Fitting a minibinder to a beta-lactamase hydrolase-like protein

How does a binder cover a patch where greasy side chains lie among acidic groups and exposed backbone? Burying hydrocarbon is favorable, but polar atoms that lose their water need new partners. This is the problem that a beta-lactamase hydrolase-like protein from Burkholderiales poses for an 84-residue helical minibinder.

Target sequence: MNAFSPDPIDQALCVTAQVQPDDVPALATAGFRSIVNNRPDYEGGAGQPTSAQLEDAARKAGLEYRYLPVPPTGHTEEQARNMASVVDDLPKPVVAFCRTGRRSAALYRMGKSGT

Starting binder: SDEEKRAFYEEFKKMSDDDLRALAARFDGIMKKYARKFRRAMARLGISGGAVERFQENMRQVTKYSRLINIIEHVLRESAAARQ

The two are predicted to dock like this:
């Protein structure tokens, strides 16, 4: 039974690889309050859960959900500031994900250093 | 893995509903124990390197038991549907 292991960035945010809808209740039980999805729908093809599926799972588990898709490369300062602002506004702790979590971490760090 | 999930599913199908509910309750207790440890480790982030490893291990355990409970609940739903 493979499990995911979020990487802590700071007290507000952890990042992780692709979240599956069936694991969203585990995030809630662990104490996460919000999910941020940085992965554009269909980036990994038909097998990738859609934002709509994850939003439904989050709603059922009582978690806030934000869809902030960012392509794998070419992140802008505006995208980074938006990510930092969204995390700041959400109930904490927040978990953000993309394919591997690296994009989410880079985006957040860029936004925090520019504020 | 999918193979691990299938193996647990087949094992759980052999159990009575009452035994499955008792097992799910035990898994829930273990899961909540690790969830409490996870939250404590979260509160201590930035203090020590050992805290990061415990943080990650505790979350792995929460996820493991959550997935086992999900399989049990699926089996129980199938059992209920078969009675209709």
């Amino acid at each position: 039974m493979n499990a995911f292991s979020p990487d802590p960035i700071d007290q507000a945010l952890c990042v992780t690889a692709q979240v599956q809808p069936d694991d969203v209740p585990a995030l809630a039980t662990a104490g996460f309050r919000s999910i941020v999805n940085n992965r554009p729908d269909y980036e990994g093809g038909a097998g990738q859960p859609t934002s709509a599926q994850l939003e439904d799972a989050a709603r059922k588990a009582g978690l806030e959900y934000r869809y902030l898709p960012v392509p794998p490369t070419g992140h802008t300062e505006e995208q980074a500031r938006n990510m930092a602002s969204v995390v700041d506004d959400l109930p904490k702790p927040v978990v953000a994900f993309c394919r591997t979590g690296r994009r989410s971490a880079a985006l957040y760090r860029m936004g925090k250093s520019g504020t | 893995s999918d193979e691990e999930k299938r193996a647990f599913y087949e094992e759980f199908k052999k159990m009575s509903d009452d035994d499955l509910r008792a097992l799910a309750a035990r898994f829930d207790g273990i899961m909540k124990k690790y969830a409490r440890k996870f939250r404590r480790a979260m509160a201590r982030l930035g203090i020590s390197g050992g805290a990061v490893e415990r943080f990650q291990e505790n979350m792995r355990q929460v996820t493991k038991y959550s997935r086992l409970i999900n399989i049990i609940e699926h089996v129980l739903r199938e059992s209920a549907a078969a009675r209709q």

None of these binders has been made or assayed, so all structures and binding effects are predictions. Each candidate adds one binder mutation to the baseline, the best design so far.

Problem: What happens when T63I puts isoleucine in place of a threonine in helix 3?

Solution: The mutation is predicted to strengthen binding, and it joins the baseline. Threonine rests against target A3 and F4, whereas isoleucine meets F4 and D23. Trading a hydroxyl for more hydrocarbon probably suits the neighboring aromatic ring.

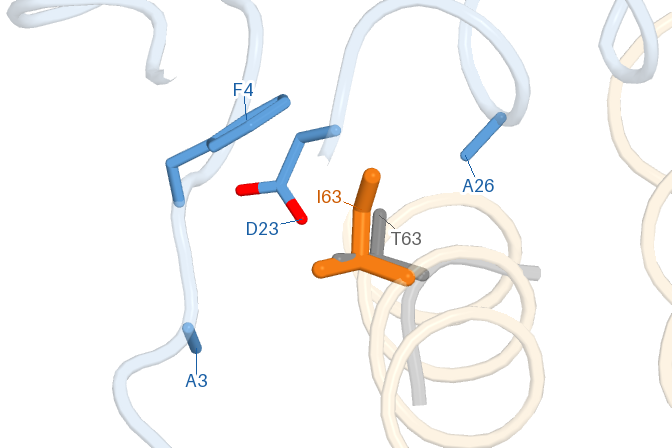
T63I is shown with the old side chain in gray, the new one in orange, and target A3, F4, D23 and A26 in blue. These views use one predicted model apiece and draw its polar contacts as dashes; the discussion ignores those that don't recur across predictions.

Problem: How does M31S, which shortens a helix 2 side chain, compare?

Solution: Predicted binding is about the same, so the baseline stays. Methionine and serine both only graze target T29, suggesting that length matters little here.

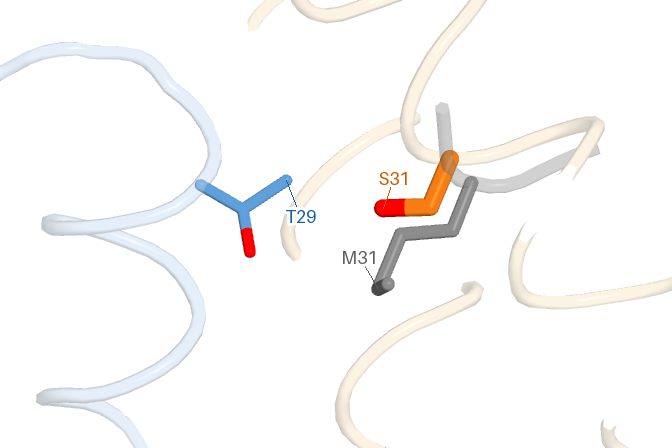
M31S is shown beside target T29.

Problem: F38Y adds a hydroxyl to a ring in helix 2. What follows?

Solution: This candidate is predicted to weaken binding. Either ring lies against target A30 and F32, but the hydroxyl may be costly to bury among nonpolar groups. Binder R60 also loses its hydrogen bond to target S5, while binder Q56 gains one.

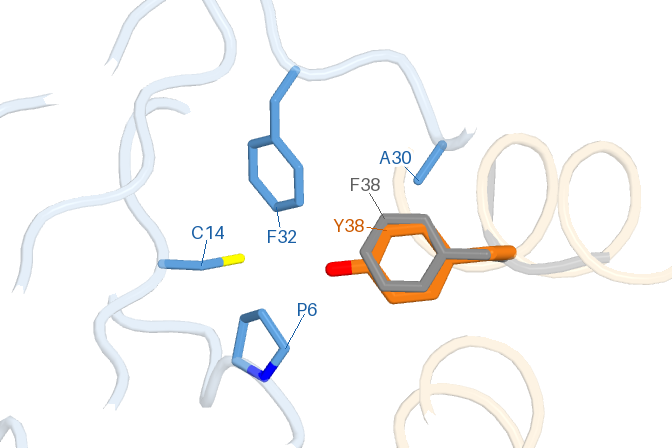
F38Y appears with target P6, C14, A30 and F32.

Problem: What about a larger ring at the same position, F38W?

Solution: Binding is predicted to weaken greatly, and the binder keeps F38. Tryptophan reaches target G31 and P93 as well as A30 and F32, but binder R39 stops resting on target A30, and binder M59 shifts from target L27 to F32. The bulk seems to disturb the surrounding fit.

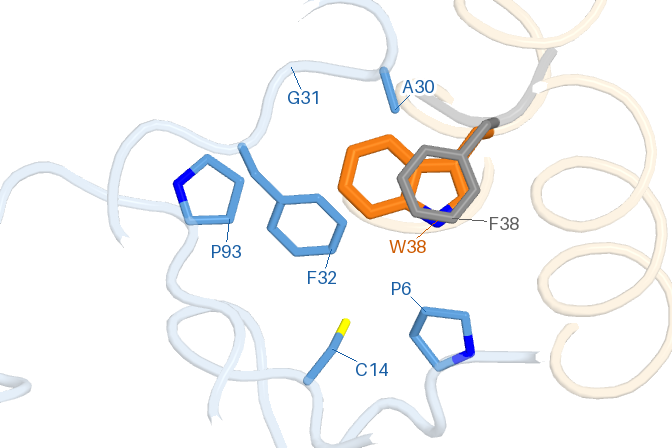
F38W appears with target P6, C14, A30, G31, F32 and P93.

Problem: Does F8V, which removes a ring from helix 1, make a difference?

Solution: Little change in binding is predicted, and the baseline stands. Valine gives up phenylalanine's contact with target M1, and binder L68 loses touch with M1 too. Chain ends are often mobile, which may make such contacts worth little.

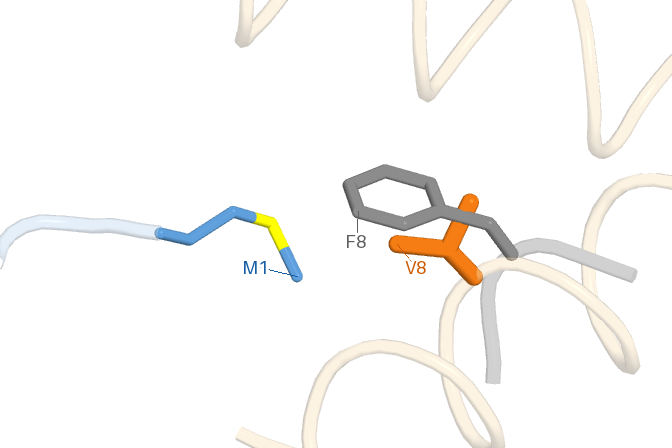
F8V is drawn near target M1.

Problem: In helix 3, N70H exchanges an amide for an imidazole ring. How does it fare?

Solution: The exchange is predicted to weaken binding and is dropped. Asparagine hydrogen-bonds to the backbone of target D22, while histidine merely brushes that residue. The ring probably cannot place a donor where the amide does.

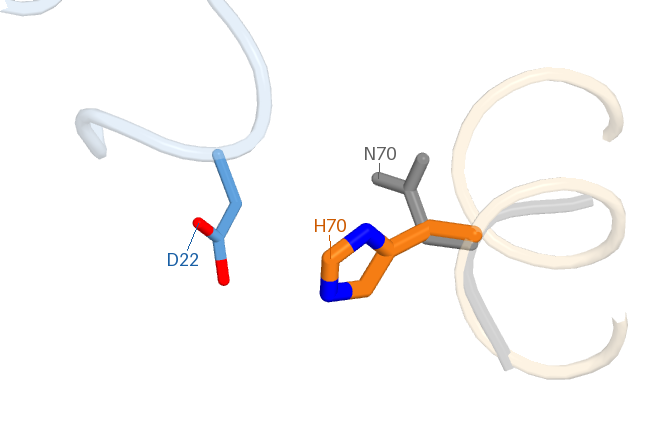
N70H is shown next to target D22.

Problem: What does A43W, a large increase in size in helix 2, do?

Solution: It leaves predicted binding essentially unchanged and is not kept. Alanine lightly touches target Q11, and tryptophan finds no lasting partner, so its extra surface apparently goes unused.

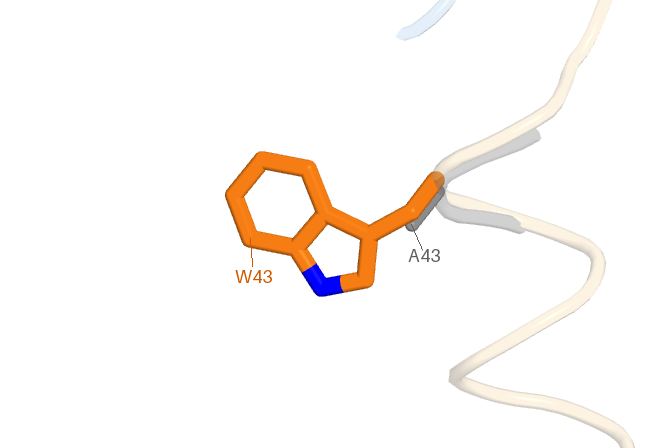
A43W is shown with no target residue near enough to draw.

Problem: A35I enlarges another helix 2 alanine. What is the effect?

Solution: It is predicted to weaken binding sharply, so alanine stays. Alanine sits against target T29, and isoleucine extends to A30 as well. Meanwhile binder R39 trades its packing against target A30 and G31 for a hydrogen bond to the A30 backbone, and binder V62 leaves target A26. A branched side chain may wedge these closely fitted surfaces apart.

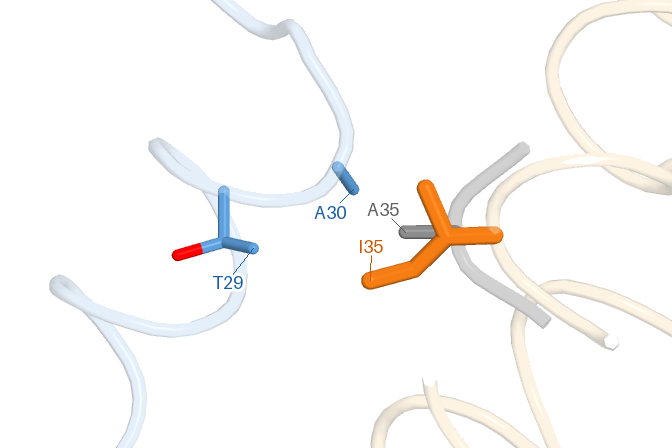
A35I appears alongside target T29 and A30.

Problem: How does the binder respond to V62L, one more carbon in helix 3?

Solution: Predicted binding holds about level, and valine remains. Leucine keeps the contact with target A26 and adds A30, but binder M59 loses target L27 and binder I63 loses target D23. Gains and losses may cancel.

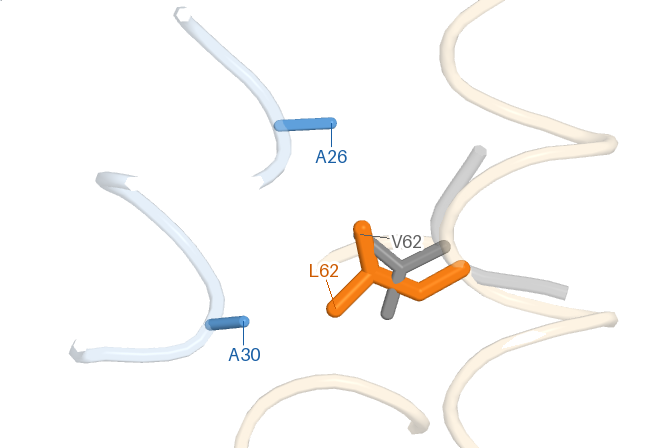
V62L is drawn with target A26 and A30.

Problem: R67V swaps a long, charged helix 3 side chain for a short, nonpolar one. What results?

Solution: A large weakening of binding is predicted, and the baseline keeps arginine. That residue forms a salt bridge with target D23, hydrogen-bonds to the backbone of target N2 and lies along target M1. Valine can supply neither polar interaction, a likely cause, though this candidate cannot be placed reliably on the target and its contacts are unknown.

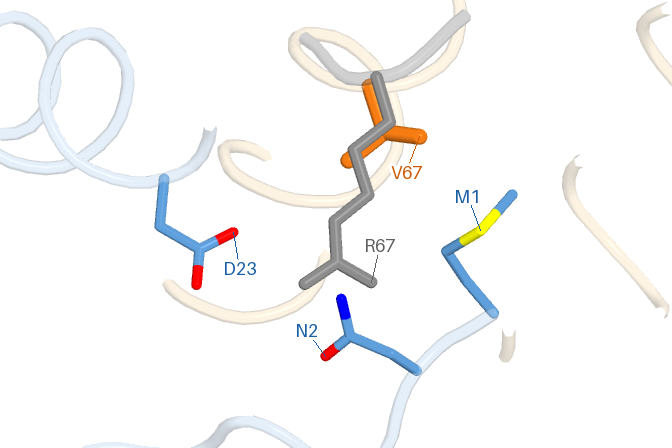
R67V is shown with target M1, N2 and D23.

Problem: Back in helix 1, what does the small, polar substitution F8S bring?

Solution: It makes no appreciable difference to predicted binding and is set aside. Like valine, serine lacks the ring's contact with target M1, supporting the idea that this contact is dispensable.

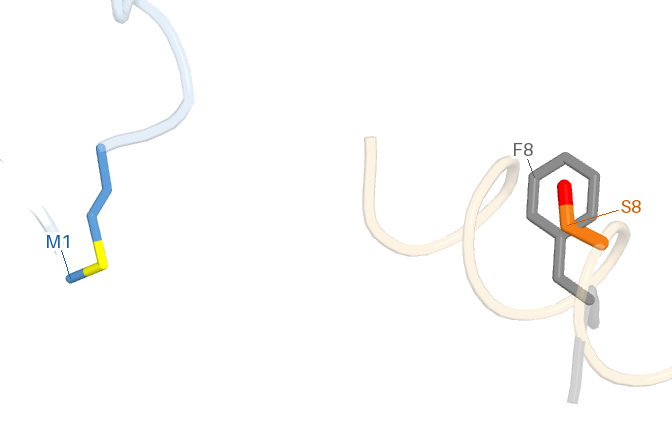
F8S appears near target M1.

Problem: What if K64Y replaces a helix 3 lysine with an aromatic residue?

Solution: This mutation is predicted to strengthen binding greatly, and it joins T63I in the baseline. Lysine only skims target M1, and tyrosine has no persistent target contact, so the contacts do not explain the gain. An effect on the binder's own fold is one possibility.

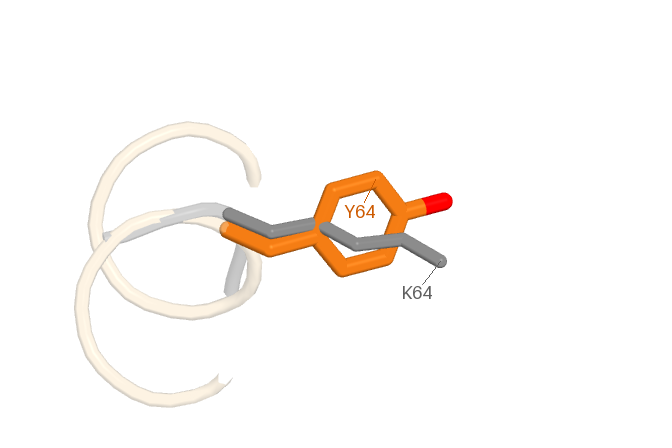
K64Y is shown without target residues, as none lies close enough.

Problem: With Y64 in the binder, how does V62L perform?

Solution: Now it is predicted to weaken binding, and valine stays. Leucine again adds target A30 to A26, and binder M59 again loses target L27. The extra reach helps on neither baseline, though the contacts do not clearly show why the outcomes differ.

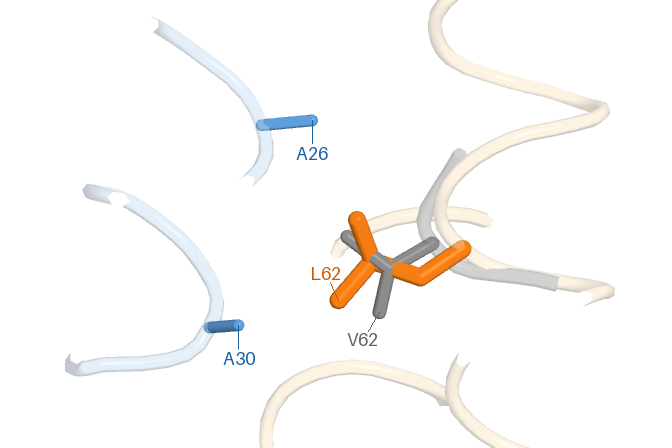
V62L is shown beside target A26 and A30.

Problem: L45M puts an unbranched side chain in a binder loop. Which way does binding move?

Solution: It is predicted to weaken, so leucine is retained. Leucine rests on target P8, whereas methionine moves to target D10 and Q11. The proline's hydrocarbon ring is probably a better partner for a greasy side chain than those polar residues.

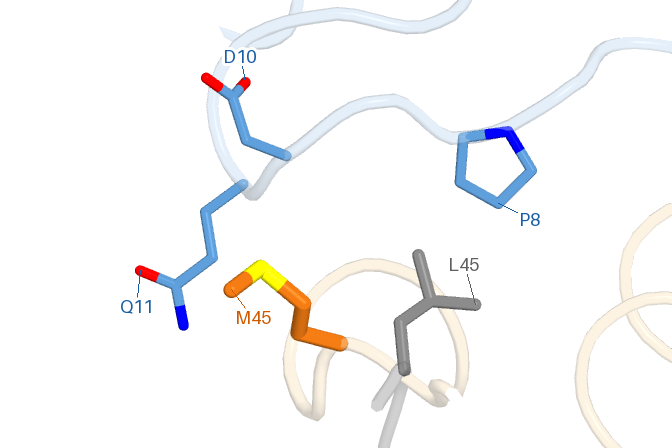
L45M is drawn with target P8, D10 and Q11.

Problem: What comes of the opposite swap in helix 3, M59L?

Solution: Leucine here is predicted to strengthen binding and enters the baseline. Both side chains touch target F4 and P6, but leucine meets target F32 instead of L27 and A30. Its compact, less flexible shape may fit better among these rings. Nearby changes could contribute too: binder R39 and L45 gain hydrogen bonds to target A30 and Q11, while binder Q56 trades one to target D7 for contact with P6.

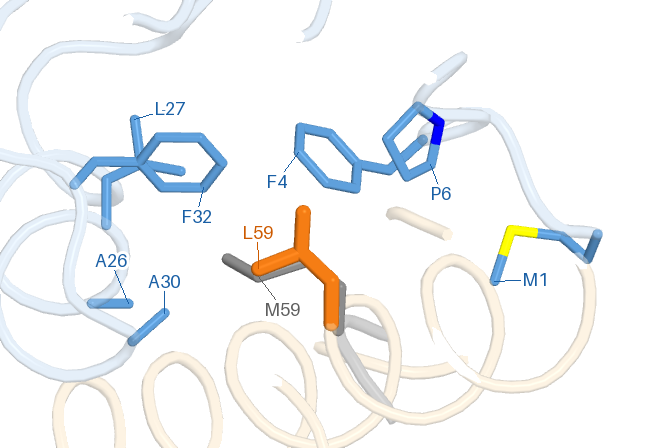
M59L appears among target M1, F4, P6, A26, L27, A30 and F32.

Problem: Does adding a methyl group to helix 2 through G29A matter?

Solution: Predicted binding scarcely moves, and the mutation is not adopted. Alanine generally favors helices more than glycine does, but neither makes a consistent target contact here.

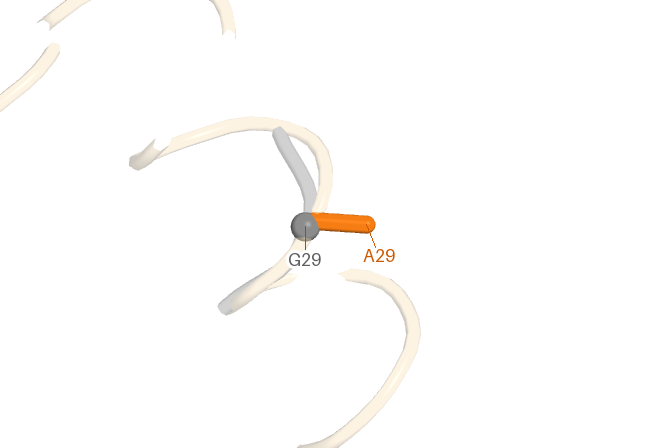
G29A is shown with no target residue in drawing range.

The best design overall carries T63I, K64Y and M59L. It is predicted to bind far more strongly than the start, and its interface is modelled with confidence.

Final binder: SDEEKRAFYEEFKKMSDDDLRALAARFDGIMKKYARKFRRAMARLGISGGAVERFQENLRQVIYYSRLINIIEHVLRESAAARQ

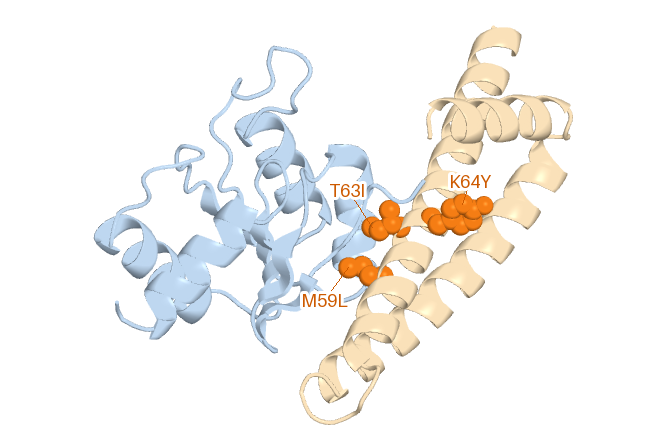
The whole final complex shows the target in pale blue, the binder in pale orange and the side chains that differ from the start as orange spheres.

For this target, the predictions favor a closely fitted nonpolar center: binder L59 against target F4, P6 and F32, binder I63 against target F4, binder F38 against target A30 and F32, and binder L45 on target P8. Around it they favor specific polar partners, with binder R67 pairing with target D23 and binder N70 bonding to the backbone of target D22. They also favor tyrosine at binder position 64, for reasons the contacts leave open.

Binder positions 8, 29, 31 and 43 appear tolerant of the mutations tried. The predictions argue against a hydroxyl or larger ring at binder position 38, extra bulk at 35 or 62, methionine at 45, and giving up the polar interactions at 67 and 70. They suggest choosing side chains for their fit, since touching more target residues can come at the expense of neighboring contacts.